# Nanobody substitutions against a cupin type-2 domain-containing protein

The target is a cupin type-2 domain-containing protein.

Target sequence: MSVEHSKHVENPGTTPPQPKVEILASVPNAPIPDNAVATTVLITLPPGSAGSPPHRHSGPGFGYVVKGEMIFELEGEPERVIKAGETFWEPGGDVIHYQGANNLPDAETVYMATLLGVPGQPVLIPVSAEELEERRNRRAPRP

Starting nanobody, numbered sequentially: EVQLVESGGGLVQAGGSLRLSCVASGIILGDYPMAWYRQPPGNERDWVATIRDDRTMYADSVKGRFTVSRDNAKNTLYLQMNSLEPEDTATYYCWDHNHNIWGQGTLVTVSS

The two are predicted to dock like this:
């Protein structure tokens, strides 16, 4: 006695495997400039690198650590270690980005970031030695 | 204005020791990151050691033999180099991360 669809597969392969979606960050009210230029960079930090000197960005940046570990520090916040698979962001504007350093002595750290900046301004805006001294007291206390 | 001057290099036999100094002027050394790099003859400048706050980090090739330290009262960064090997022959530079300033370098030659 045959059942017309009793032979149908209990494991029907008709639905393709679905993508897995994980939200890693949501930043409300990010201070994106009007007509912002989005610039995505990939940064490779050699072993032990302290990264770029202190600088500013004209608008916010949103980053992701691809491999390794990054020491990340913004003016007014304690430094953090951001590991592979984790995200970070910075508001830009007046905030100084003090550190984006490699926390590993024996491996590269690689991260990407998308910076949403004012048209015509550079991605990294240097901070003078004089201004660094003037702003020293805004840096978060060191542990 | 801001200036870093290295000293203490020289000729030393393998197994020997040297202490390098890097005197800063125009800034007061604090807890900002500072580092030692070295440039072997005909090669790129390689990272050696970093000090930030009271934490230190070393390249694998020098770990256990070299010690970086600083003395804020003397405004000076040090590199104590022990158990020197001929492969340590290089010009050694100190570097200040915040101002992106290098010293002029001091030559270390390790003879076998």

All structures and binding effects described here were predicted by computation, and none was measured.

## CDR1 and CDR2 near target Q99 and E79

Trial 1 made P33M in CDR1 of the starting template and gave a poorer predicted binder. The proline had only grazed target Q99, whereas methionine reached target A50. Nanobody R52 lost its hydrogen bond to Q99 and paired with target E79, while CDR3 gained hydrogen bonds to target R139 and E133. The longer side chain may have disturbed its neighbors more than the new contacts repaid.

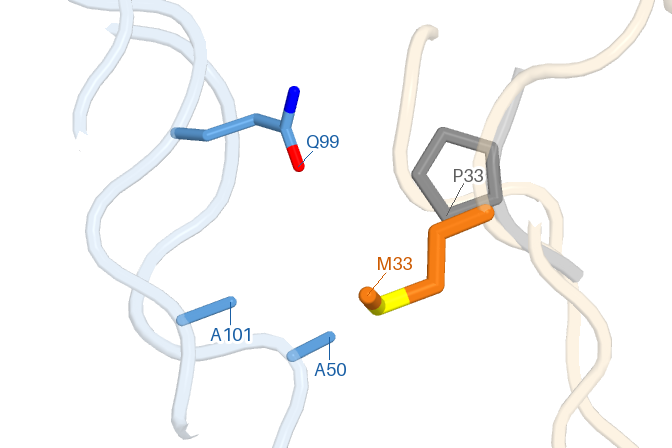
P33M near target A50, Q99 and A101, with the old side chain gray, the new one orange and target residues blue. Only one of the repeated predictions is pictured each time, with dashes for its possible hydrogen bonds; the description keeps to bonds found in a majority of the models.

In trial 2, R55A in CDR2 was predicted to diminish binding sharply. The arginine had formed a salt bridge with target E79, despite lying near the like-charged target R142. Alanine made no lasting contact, and the hydrogen bond from nanobody R52 to target Q99 disappeared too. A long, polar side chain at 55 probably helped position the loop.

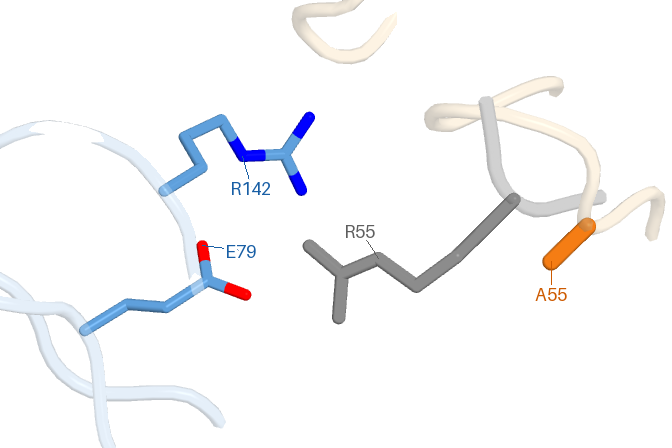
R55A with target E79 and R142.

Trial 3, P33G, was expected to yield a much weaker binder. The light touch on target Q99 vanished, the nanobody shifted, and its R55 parted from target E79. Proline restricts the backbone and glycine frees it, so a looser CDR1 is a plausible cause. The template remained the starting design.

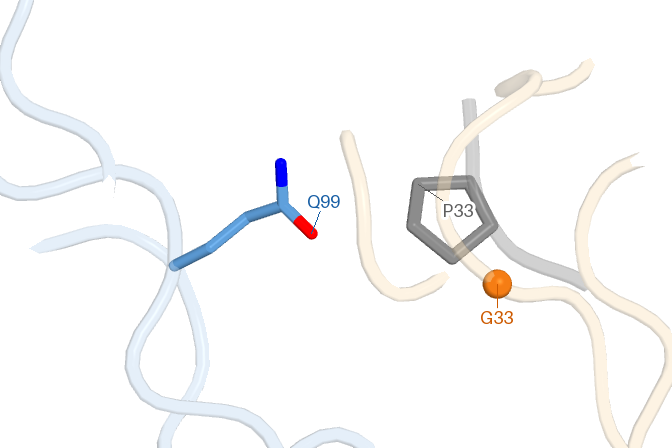
P33G beside target Q99.

## CDR3 and the target loop around S52

H97L, in trial 4, was predicted to destabilize the complex severely. The CDR3 histidine had rested against target A50, S52 and P53 and hydrogen-bonded to the backbone of A50 and S52. Leucine cannot make those side-chain hydrogen bonds, and the variant could not be placed reliably on the target. Exposed backbone in this loop apparently needed a polar partner.

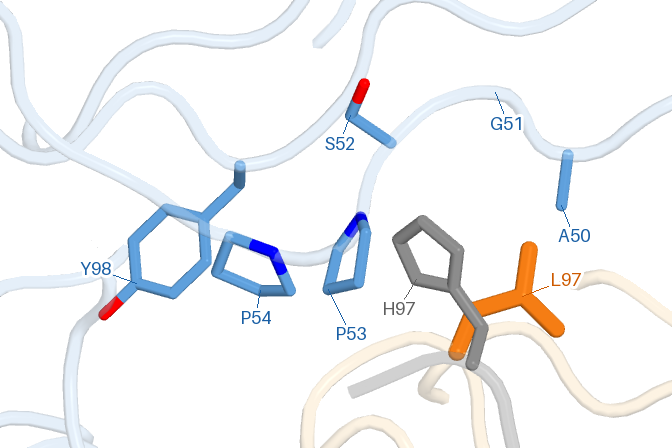
H97L with target A50, G51, S52, P53, P54 and Y98.

Trial 5 combined R52E/D53E/Y58L/N100M and produced a poorer predicted binder. R52 had contacted target I71 and Q99, D53 had formed a salt bridge with target R142, and Y58 had brushed target P105. The variant adopted a different pose, with its E52 against target P122 and its E53 and L58 out of regular contact. Methionine at 100 met target I43, L45, G51 and S52, where asparagine had met P53. The charge reversal at 52 was a suspect, but no substitution was isolated.

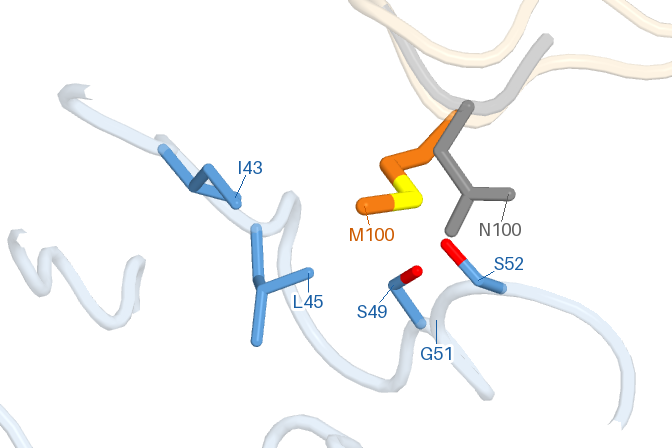
N100M with target I43, L45, G51 and S52, the old binder overlaid on the new pose.

With N98D, trial 6 was predicted to boost binding. Aspartate kept the asparagine's contact with target P54 and added a salt bridge to target R139. The two side chains are nearly the same shape, so the gain probably came from placing a negative charge beside the arginine without upsetting the fit. The N98D design became the template.

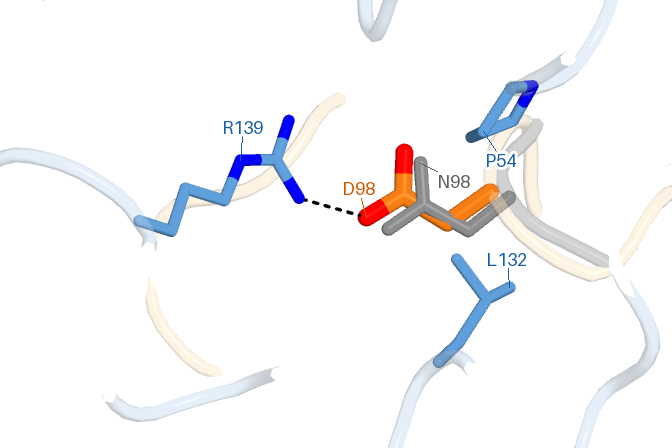
N98D with target P54, L132 and R139.

## CDR1 and CDR2 around target P105 and R142

Trial 7 introduced Y58N, which left predicted binding essentially unchanged. Tyrosine and asparagine each made only glancing contact with target P105, suggesting that the aromatic ring contributed little. The template kept Y58.

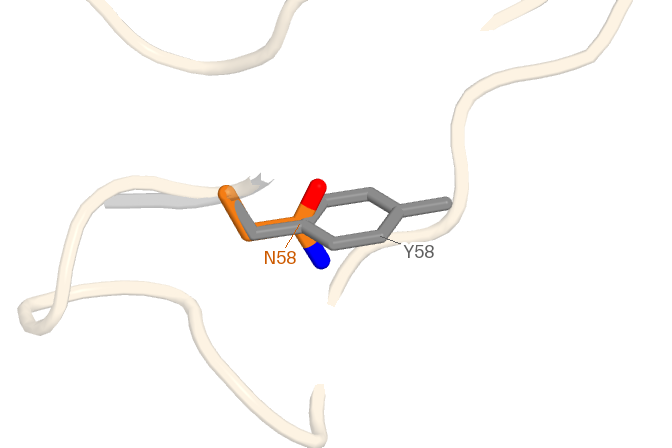
Y58N, with no target residue close enough to be drawn.

The D31G/Y32F/D53S/M57R variant of trial 8 was a far poorer predicted binder. Nanobody D31 and D53 had both engaged target R142, but glycine hardly reached it and serine lost the salt bridge. Phenylalanine at 32 kept the tyrosine's contact with R142 but not with target R139. Arginine at 57 touched target G48 as well as P105. In CDR3, D98 gained a salt bridge to R142 but left target P54, and H97 left target P53. Removing both acids near the arginines may have contributed, though the four effects could not be separated.

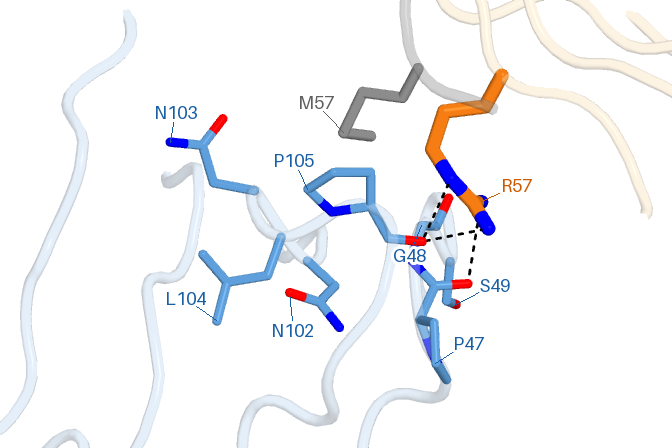
M57R with target G48, N103, L104 and P105.

Trial 9 tested R55Y, which was predicted to diminish binding. Tyrosine gave up the salt bridge to target E79 and lay against target P105. The pose shifted, taking framework W47 away from target P47, G48 and P105, while nanobody R52 found new hydrogen bonds to the target backbone. Like alanine, tyrosine seemed unable to hold CDR2 as arginine had.

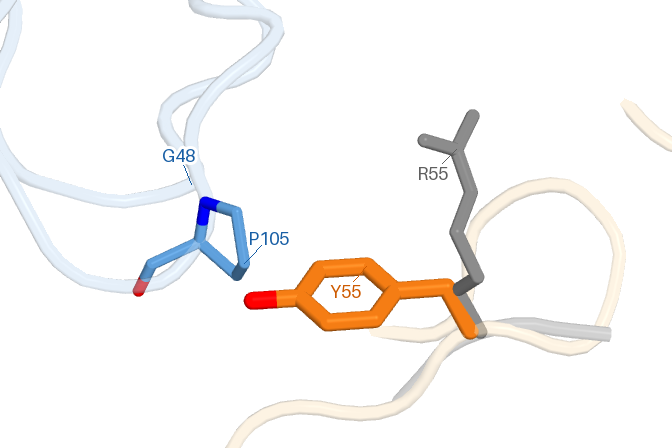
R55Y with target G48 and P105, the old binder overlaid on the new pose.

P33A, in trial 10, was expected to bind about as well as the template and was not carried forward. Alanine lost the faint contact with target Q99, so that contact evidently mattered little. Together with the methionine and glycine results, this suggested that position 33 needed a compact residue with less backbone freedom than glycine.

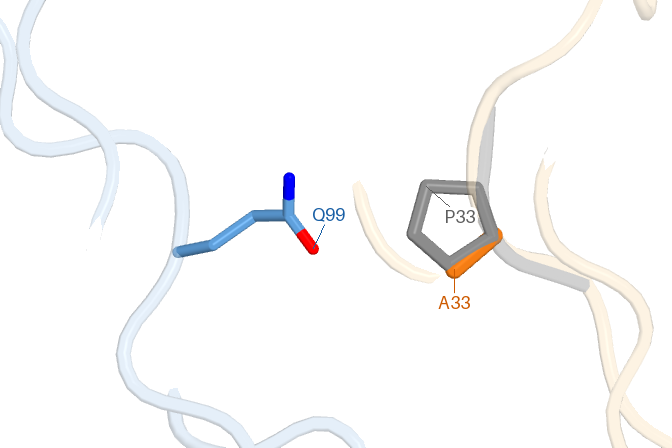
P33A beside target Q99.

In trial 11, P33Q/T50V/R52N/Y58F was predicted to destabilize the complex greatly. Nanobody P33, T50 and Y58 had only skimmed target Q99, G48 and P105, respectively, whereas R52 had lain against target I71 and hydrogen-bonded to Q99. No trustworthy pose emerged, so the new contacts were unknown. Shortening residue 52 and enlarging residue 33 were both plausible causes.

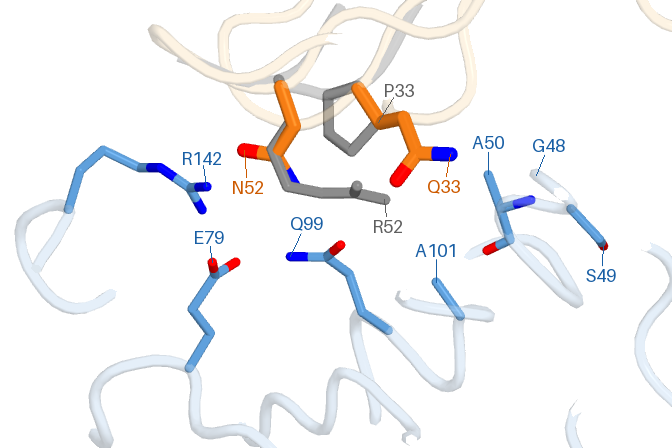
R52N and P33Q near target A50, E79, Q99 and R142, the variant overlaid on the template's pose.

## The CDRs along the target's helix and adjoining loops

Trial 12, I27H/D31Q/H97W/N100V, was expected to give a much weaker binder. In the template, I27 had grazed target E133, D31 had touched target R142, and N100 had touched target P53. The variant's position on the target was uncertain. Bulky tryptophan may have failed to reproduce the hydrogen bonds from H97 to the backbone of target A50 and S52, echoing the leucine result, but the other substitutions could also have contributed.

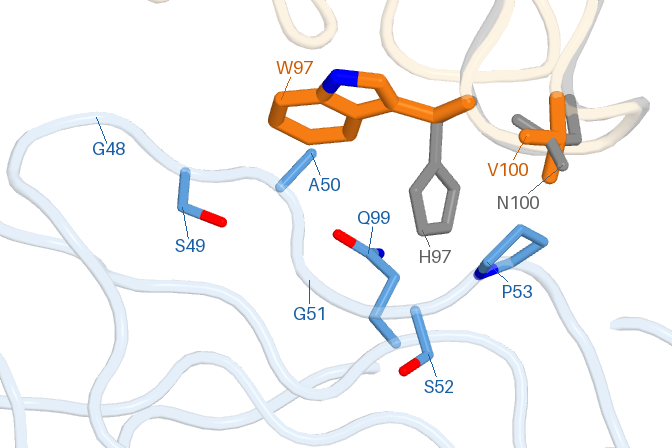
H97W and N100V near target A50, G51, S52 and P53, the variant overlaid on the template's pose.

A far poorer predicted binder came from Y32P/R52F/D98E/N100V in trial 13. These substitutions removed the ring lying against target R139 and R142, eliminated the side-chain hydrogen bond to target Q99, lengthened the acid paired with R139, and altered a contact with target P53. The prediction did not settle on a binding mode, and the loss could not be assigned to any one change.

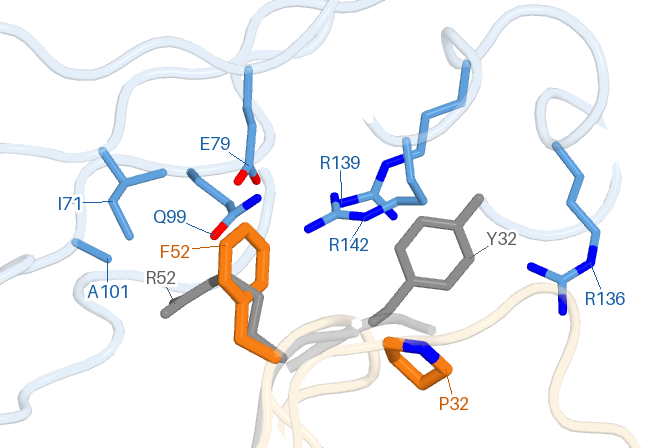
R52F and Y32P near target I71, Q99, R139 and R142, the variant overlaid on the template's pose.

Trial 14 made I27E/R52D/R55H/M57Y, which was predicted to diminish binding drastically. Both CDR2 arginines were replaced, along with the methionine against target P105 and the isoleucine near target E133. No dependable pose was obtained. New acids near target E79 and E133 could have been repelled, although this remained an inference.

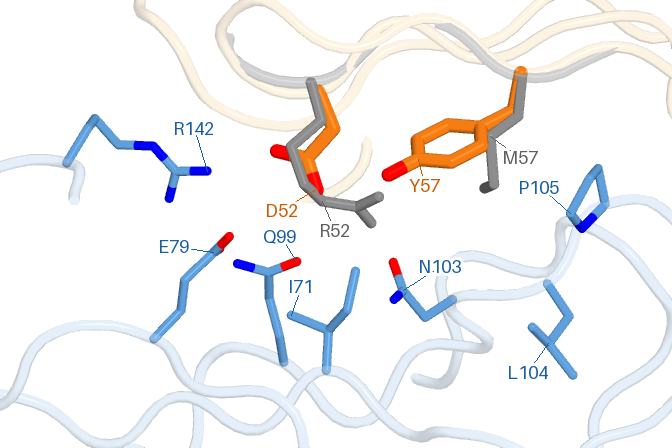
R52D and M57Y near target I71, E79, Q99 and P105, the variant overlaid on the template's pose.

In trial 15, L29I/D53G/H99Y/N100D was predicted to stabilize the complex. Histidine at 99 had touched A129 and L132 on the target's helix. Tyrosine kept both contacts and also reached target E133, forming a hydrogen bond with it. Aspartate at 100 retained the contact with target P53, and residue 29 stayed clear of the target. Glycine at 53 surrendered the salt bridge to target R142 but removed a negative charge near target E79. The tyrosine offered the most visible explanation, though it was never tested alone. All four substitutions were kept.

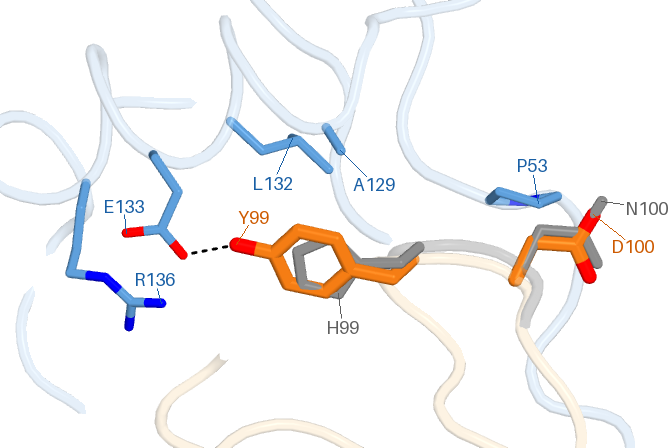
H99Y and N100D with target P53, A129, L132, E133 and R136.

## What the target wants from a binder

The best design carried L29I/D53G/N98D/H99Y/N100D. It was a better predicted binder than the starting nanobody, and its interface was modelled with confidence.

Final sequence: EVQLVESGGGLVQAGGSLRLSCVASGIIIGDYPMAWYRQPPGNERDWVATIRGDRTMYADSVKGRFTVSRDNAKNTLYLQMNSLEPEDTATYYCWDHDYDIWGQGTLVTVSS

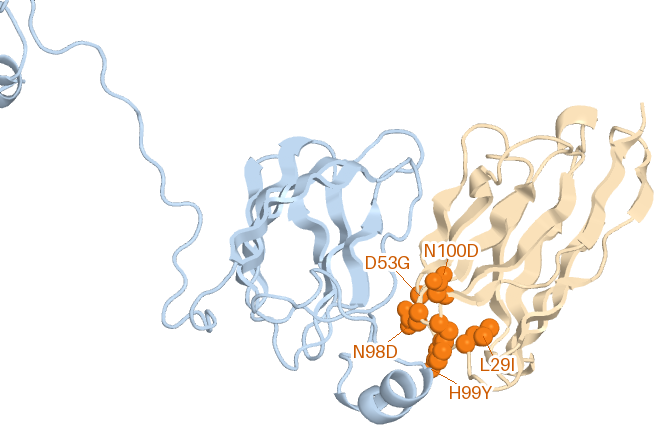
The final complex, with the target pale blue, the binder pale orange and side chains that differ from the start as orange spheres.

In CDR3, the predictions favored histidine at 97 to hydrogen-bond with the backbone of target A50 and S52, and aspartate at 98 to pair with target R139. Tyrosine at 99, lying along target A129, L132 and E133, was supported only as part of a combination.

In CDR2, they favored arginine at 55, which met target E79 in earlier designs and hydrogen-bonded to target N103 in the final one. Arginine at 52, against target I71 and Q99, also appeared worth keeping, although it was only ever replaced alongside other residues. Nanobody Y32 contacted target R139 and R142, while W47, M57 and W95 supplied nonpolar contacts around target P47, G48, P105 and A50. None of these four was varied alone.

Position 33 suited proline or alanine, position 58 tolerated asparagine, and the salt bridge from 53 was dispensable in the final combination. The predictions argued against glycine or methionine at 33, alanine or tyrosine at 55, and leucine at 97, where the target's backbone appeared to need hydrogen bonds.